Designing a minibinder against a Sphingobacterium dehydratase

The target was 3-hydroxyacyl-[acyl-carrier-protein] dehydratase from Sphingobacterium.

Target sequence: MVLADFYTIHNSQVREDGKYLMEIGIHPDHPIFNGHFPGRPVTPGVCMLQIIKNITEDLLRTKLRMRSAKNIRFYAIIDPSVHSMLTLELAVQETETIQIKANCSFDDTLALKMELNFCRTYPVV

Starting binder: GRVYYLDNGARIRFDDDPPSFIIKERSPDGNVLTFELTPDGITAATRRRKGEPEPTPIPINLRQ

Here is the predicted structure of the unmutated complex.
């Protein structure tokens, strides 16, 4: 799994409205953050995209291919050395494709939003 | 592949042929991170420090 060593899922739940809430921690000692000391680490947006893909594949128990990413907004820097817990909220809509509306926050601060569209890859059974 | 900075208002769309995108991220320390992104996800990551002639790979755990 791509970036398997980049983050940890601490908790997951399904809200009454059907959205998934994931509590995750990004590992500040990961090689992606090498070379920025004494500066602060900045989590790359593409890494968050990959995390959302990984989590969605796990939730749906299937491999996915990305069709698009849109409505991408970054509101705050995600510094994993300062914020030990991130909340990722996923709204999943399954039609002929899989639409994800995602936001990520820490301490009630919205950090990013994005919308992803995937299609399934059917395994050989 | 097409070069992007993934910022506010960015849009990525994969055509029927699965292209790759080169996503660049400028870190606060002046390094440039480069990610190769395909419909299957990130396939490569490198870092180029300012003044260095060549990028170096970043391990991202590509195991299937």
């Amino acid at each position: 799994m791509v970036l398997a060593d980049f983050y940890t899922i601490h908790n997951s739940q399904v809200r009454e409205d059907g959205k998934y809430l994931m509590e995750i921690g990004i590992h500040p000692d990961h090689p992606i953050f090498n070379g920025h000391f004494p500066g602060r680490p900045v989590t790359p947006g593409v890494c968050m995209l990959q995390i959302i893909k990984n989590i969605t594949e796990d939730l749906l128990r299937t491999k996915l291919r990305m069709r698009s990413a849109k409505n991408i907004r970054f509101y705050a820097i995600i510094d994993p050395s300062v914020h030990s817990m991130l909340t990722l909220e996923l709204a999943v809509q399954e039609t002929e494709t899989i639409q994800i509306k995602a936001n990520c926050s820490f301490d009630d601060t919205l950090a990013l939003k994005m919308e992803l569209n995937f299609c399934r890859t059917y395994p050989v059974v | 592949g097409r070069v992007y900075y993934l910022d506010n208002g960015a849009r990525i769309r994969f055509d029927d042929d699965p292209p790759s995108f080169i996503i660049k991220e400028r870190s606060p320390d002046g390094n440039v991170l480069t990610f190769e992104l395909t419909p299957d996800g990130i396939t490569a990551a490198t870092r180029r420090r300012k003044g260095e002639p060549e990028p170096t790979p970043i391990p991202i755990n590509l195991r299937q």

All structures and binding effects described here were predicted by computer, and none was measured.

Mutant 1. Swapping I to D at position 12, F to Y at 14 and R to I at 47 was computed to be strongly unfavorable. Binder I12 and F14 had made backbone hydrogen bonds with target A69 and R67, and both were lost as the binder shifted. Binder I47 rested on target G35, without arginine's hydrogen bonds to the target backbone at P31, I32 and N34. Coming loose from the target's strand probably mattered.

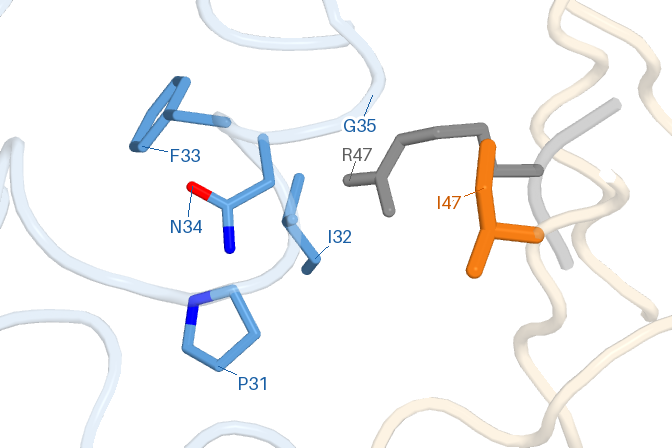
Binder R to I at position 47 near target P31 to G35, with the old side chain gray, the new one orange and target residues blue. Each close-up shows one of several predicted models, with close polar atoms joined by dashes; the discussion ignores those that don't recur across predictions.

Mutant 2. With A to L at position 10, R to Y at 47, R to P at 49 and R to P at 63, predicted binding was weaker. Binder Y47 made no lasting contact, and P63, lacking an amide hydrogen, lost arginine's backbone bond to target M1. Positions 10 and 49 contributed little before or after.

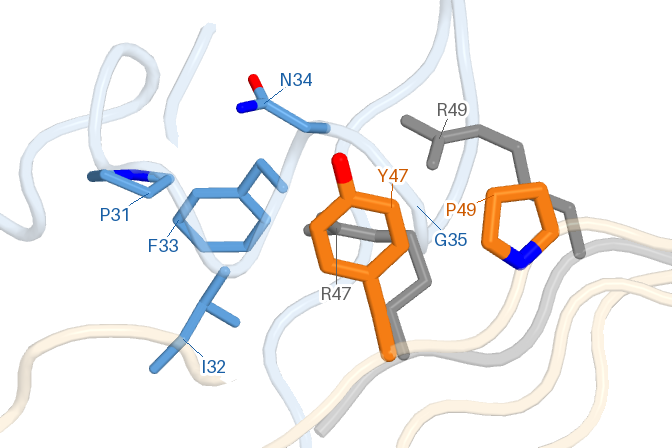
Binder R to Y at 47 and R to P at 49, near target P31 to G35.

Mutant 3. This combined N to M at position 8, R to T at 13, L to F at 33 and I to F at 42, and was a poorer predicted binder. Binder M8 lost asparagine's hydrogen bond to the target F74 backbone. Binder F33 reached target G35 through F37, while F42 traded target V46 for V2, L3 and I32. The new packing may not have made up for these losses.

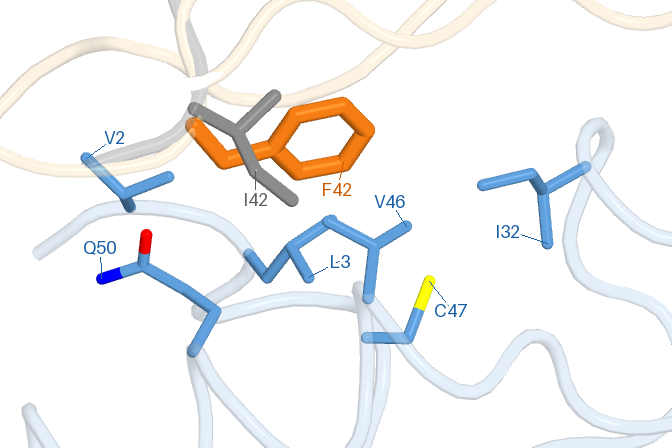
Binder I to F at 42, among target V2, L3, I32, V46, C47 and Q50.

Mutant 4. The swaps D to N at position 7, D to A at 29, R to I at 47 and I to V at 58 were together predicted to be harmless, with no clear gain. Binder V58 still covered target P31 and I32, and positions 7 and 29 had been peripheral. Binder I47 again gave up arginine's hydrogen bonds, suggesting that this swap alone did not explain mutant 1. The parent sequence remained the starting design.

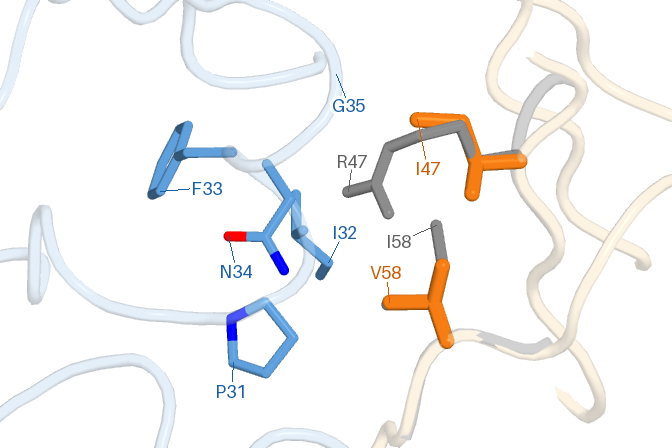
Binder R to I at 47 and I to V at 58, near target P31 to G35.

Mutant 5. Combining D to N at position 7, I to L at 12 and L to F at 33 was computed to be favorable. Binder L12 kept the backbone bond to target A69 and now also packed against it. Binder F33 lay on target G35 and H36, while binder E25 gained a hydrogen bond to target H36 and binder S27 and P28 met target F37. Binder N7 stayed peripheral. A closer fit at both the target's strand and its loop plausibly helped, and this became the parent sequence.

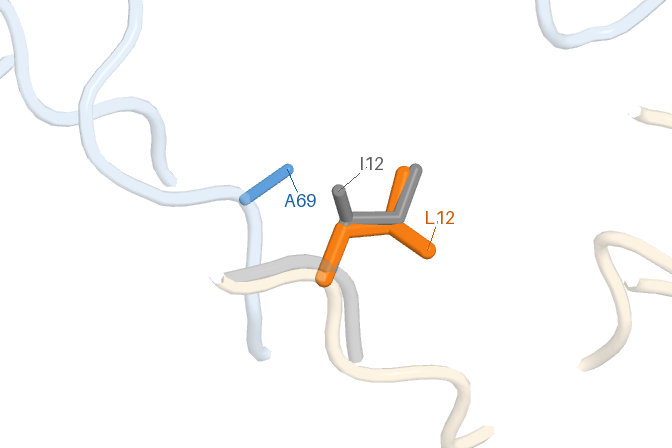
Binder I to L at 12, beside target A69.

Mutant 6. A design with Y to V at position 4, K to P at 50, I to V at 60 and L to P at 62 was predicted to bind better. Binder V60 preserved the backbone bond and packing with target L3. Binder P62 settled on target A4 and D5, whereas leucine had only grazed target V2. Positions 4 and 50 made no lasting contact. Proline may have steadied the binder's tail, though no swap was isolated. All four entered the parent sequence.

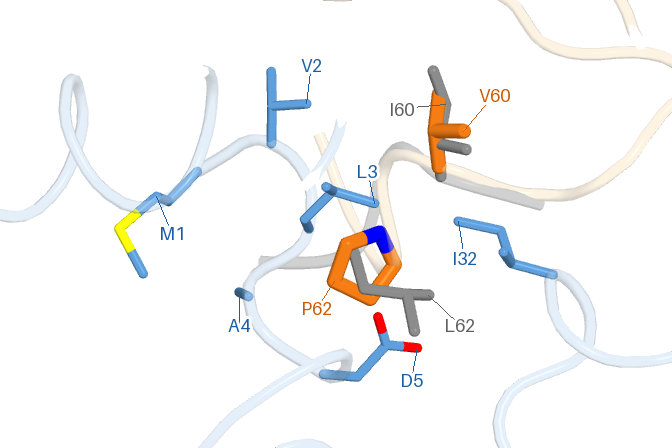
Binder I to V at 60 and L to P at 62, with target M1 to D5 and I32.

Mutant 7. Predicted binding was much weaker after L to F at position 12, L to R at 37 and I to L at 42. Binder L37 had covered target V46 and L49, whereas R37 hydrogen-bonded to target Q50 and touched M66. Binder L42 also left target V46, and F12 reached target L49 and M66. Placing a charge at this greasy helix surface was a likely cost.

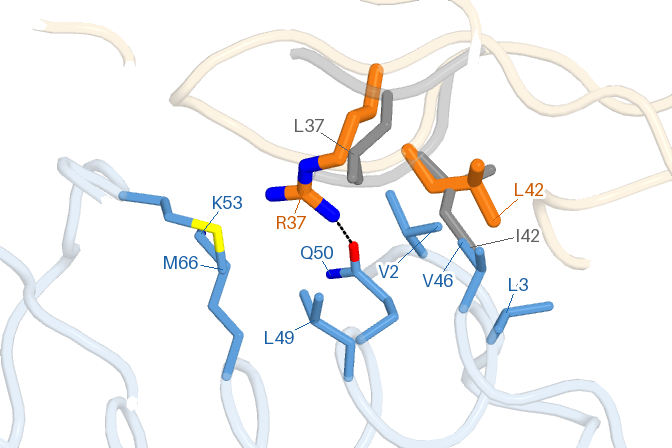
Binder I to L at 42 and L to R at 37, with target V46, L49, Q50 and M66.

Mutant 8. Together, N to D at position 7, F to Y at 14 and R to V at 47 were predicted to be harmful. Binder Y14 kept the backbone bond to target R67 but lost target S68, V47 lost target N34, and D7 stayed marginal. Binder E25, S27 and P28 also let go of target H36 and F37. Tyrosine's hydroxyl may have suited a site beside target M66 poorly.

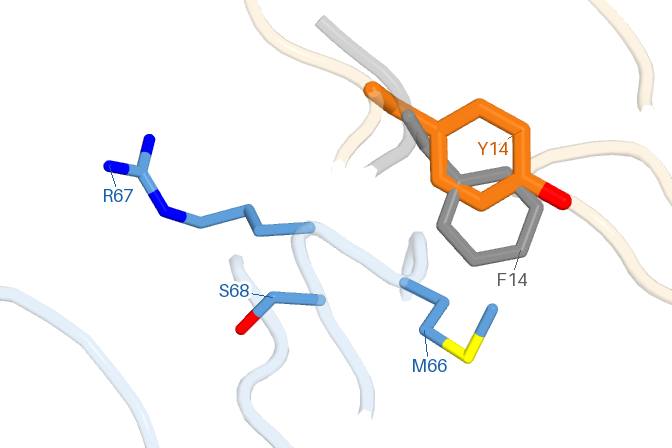
Binder F to Y at 14, beside target M66, R67 and S68.

Mutant 9. The swaps N to A at position 7, I to E at 23, E to R at 25 and D to E at 40 gave a far poorer predicted binder. Binder E23 exchanged packing on target V46 for hydrogen bonds to the G45 and V46 backbone. Binder R25 spread over target H36, F37 and V42, A7 met target Y75 and A76, and E40 kept the salt bridge to target R65. The binder shifted and its L6 left target G45 and V46, so the polar gains apparently did not replace hydrophobic cover.

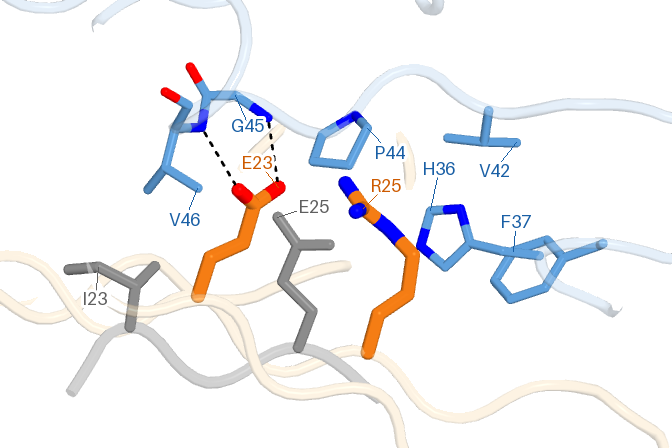
Binder E to R at 25 and I to E at 23, with target H36, F37, V42 and P44 to V46.

Mutant 10. With F to W at position 35, D to L at 40 and I to V at 42, the design was predicted to bind worse. Binder W35 added target C47 to its packing on P44 and V46. However, uncharged binder L40 lost the salt bridge to target R65, and the shorter V42 no longer packed on target V46 or Q50. Either loss could have contributed.

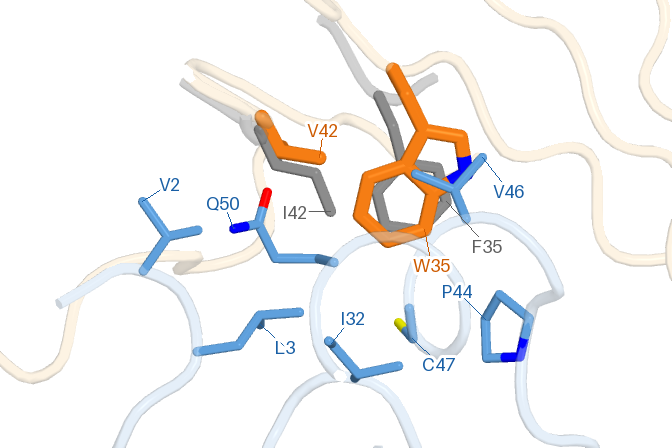
Binder F to W at 35 and I to V at 42, with target P44, V46, C47 and Q50.

Mutant 11. Swapping F to M at position 14, P to I at 28 and I to Y at 58 was predicted to be very harmful. Binder M14 held target M66 and R67 but not S68, I28 lost target F37, and Y58 kept target I32 but not P31. The fit seemed to loosen in several places, although these modest changes did not fully explain so large a drop.

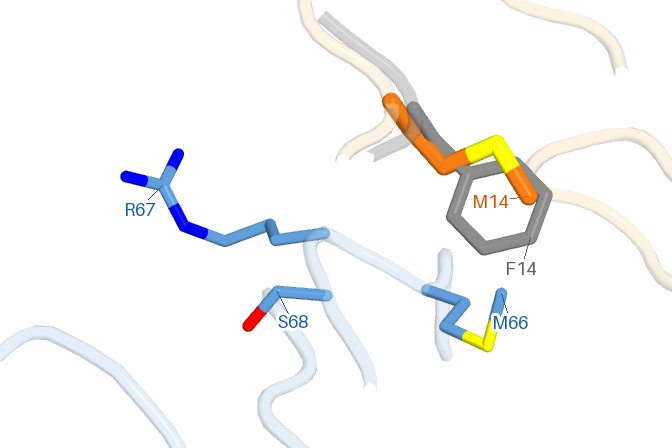
Binder F to M at 14, beside target M66, R67 and S68.

Mutant 12. After N to L at position 7, R to K at 11 and F to D at 14, predicted binding was far weaker. Binder D14 lost both phenylalanine's packing and its backbone bond to target R67, and K11 left target K70. As the binder shifted, its L7 met target V46, I72 and F74, while its L6 lost contact. A short, charged side chain was probably a poor substitute for the ring against target M66.

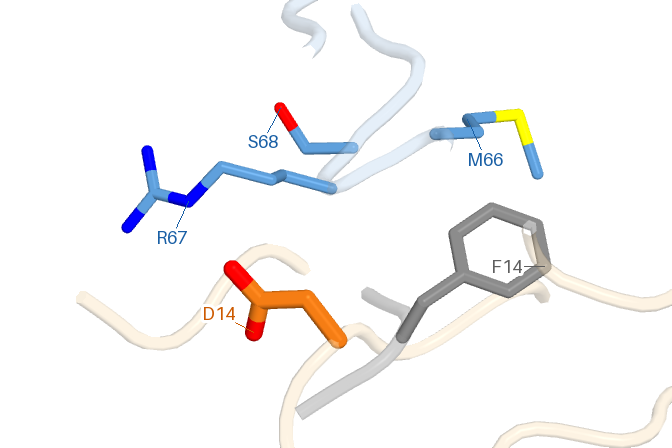
Binder F to D at 14, beside target M66, R67 and S68.

Mutant 13. The combination of N to S at position 8, A to L at 10, L to Y at 12 and D to Q at 29 was computed to be highly unfavorable. Binder S8 lost the hydrogen bond to the target F74 backbone, Q29 drew back from target P38, and L10 added little. Binder Y12 reached target I72, while binder R11 sat close to the like charge of target K70. As in mutant 7, a ring at position 12 may have been too bulky.

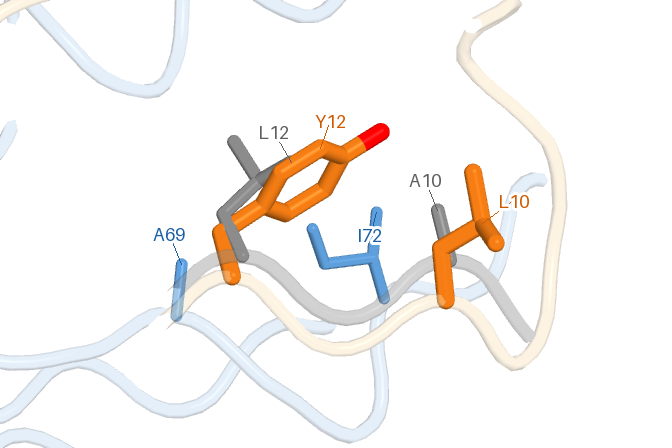
Binder L to Y at 12 and A to L at 10, near target A69 and I72.

Mutant 14. A poorer predicted binder resulted from N to D at position 7, E to A at 25 and P to L at 59. Binder A25 could not hydrogen-bond to target H36, L59 lost proline's packing on target P31, and D7 remained peripheral. Binder S27 and P28 also left target F37, suggesting a looser hold on that loop.

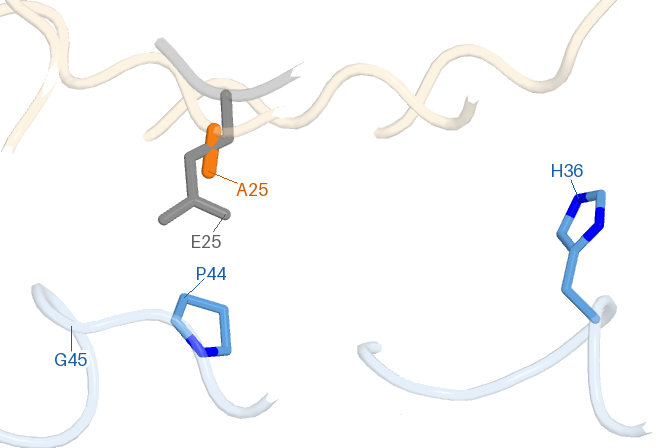
Binder E to A at 25, near target H36, P44 and G45.

Mutant 15. With L to Y at position 6, L to Q at 12 and D to R at 29, the design was predicted to bind much worse. Binder L6 had nestled against target G45, V46 and F74, but Y6 only brushed target I72 and F74. Binder Q12 kept its backbone bond to target A69 without the packing, and R29 still touched target P38. Losing the leucines' nonpolar contacts was the likeliest explanation.

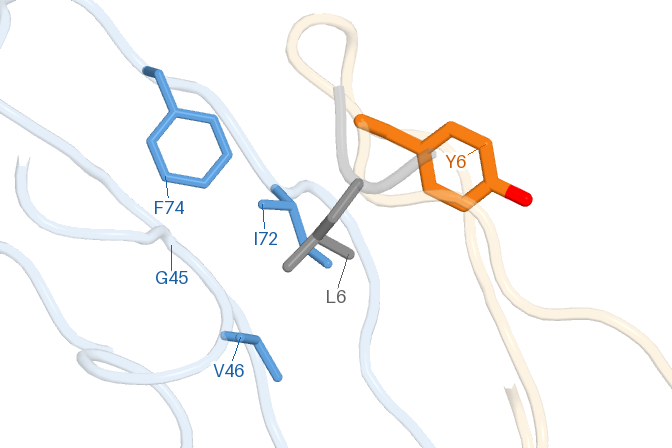
Binder L to Y at 6, near target G45, V46, I72 and F74.

Mutant 16. Swapping N to A at position 7, R to E at 11, R to Q at 26 and D to E at 29 left predicted binding about the same. Binder E11 still packed on target K70, with no salt bridge despite the reversed charge. Binder E29 stayed on target P38, and positions 7 and 26 remained marginal. These sites appeared tolerant, and the parent sequence was kept.

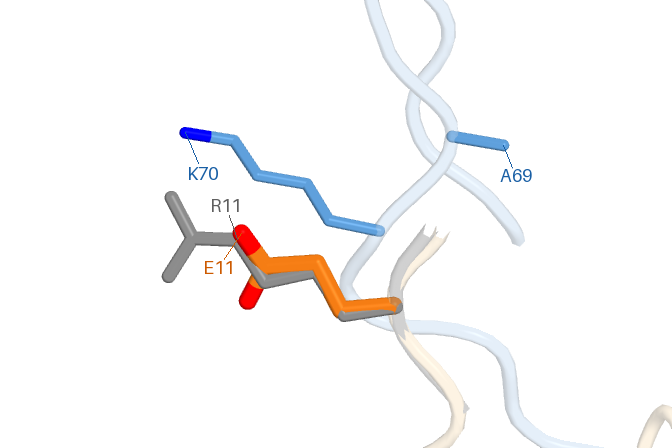
Binder R to E at 11, beside target A69 and K70.

The best predicted binder overall was mutant 6, which also carried the swaps of mutant 5.

Final binder: GRVVYLNNGARLRFDDDPPSFIIKERSPDGNVFTFELTPDGITAATRRRPGEPEPTPIPVNPRQ

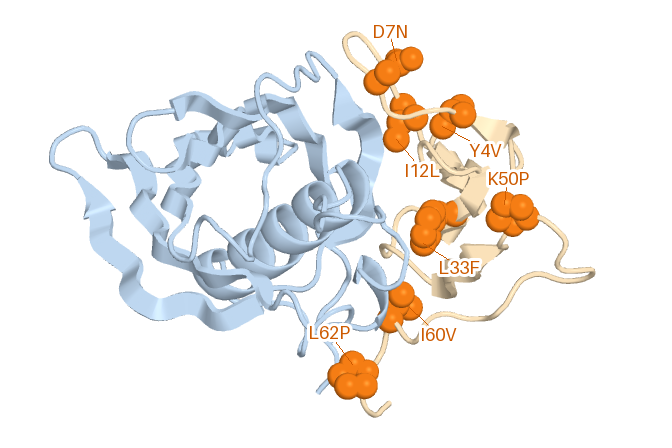
The final complex, with the target pale blue, the binder pale orange and side chains that differ from the start as orange spheres.

Because swaps came in groups, the preferences at single positions remained inferences. The predictions favored nonpolar cover of the target helix around V46 and L49, supplied by binder L6, I23, F35, L37 and I42. They also favored backbone pairing along target M66 to I72, through binder G9, L12, F14 and P39, with leucine at 12 and phenylalanine at 14 packing alongside.

Around that core, the favored design used binder N8 to hydrogen-bond to the target F74 backbone, acidic D40 to pair with target R65, and E25, P28 and F33 to hold target G35 to F37. In the binder's tail, compact nonpolar residues at 58, 59, 60 and 62 covered target P31, I32 and L3 to D5. Binder positions 7, 11, 26, 29 and 47 tolerated some change. The predictions argued against charge at binder 23 or 37, tyrosine at 6, aromatic or polar residues at 12, and replacing F14, even when such mutants gained new contacts.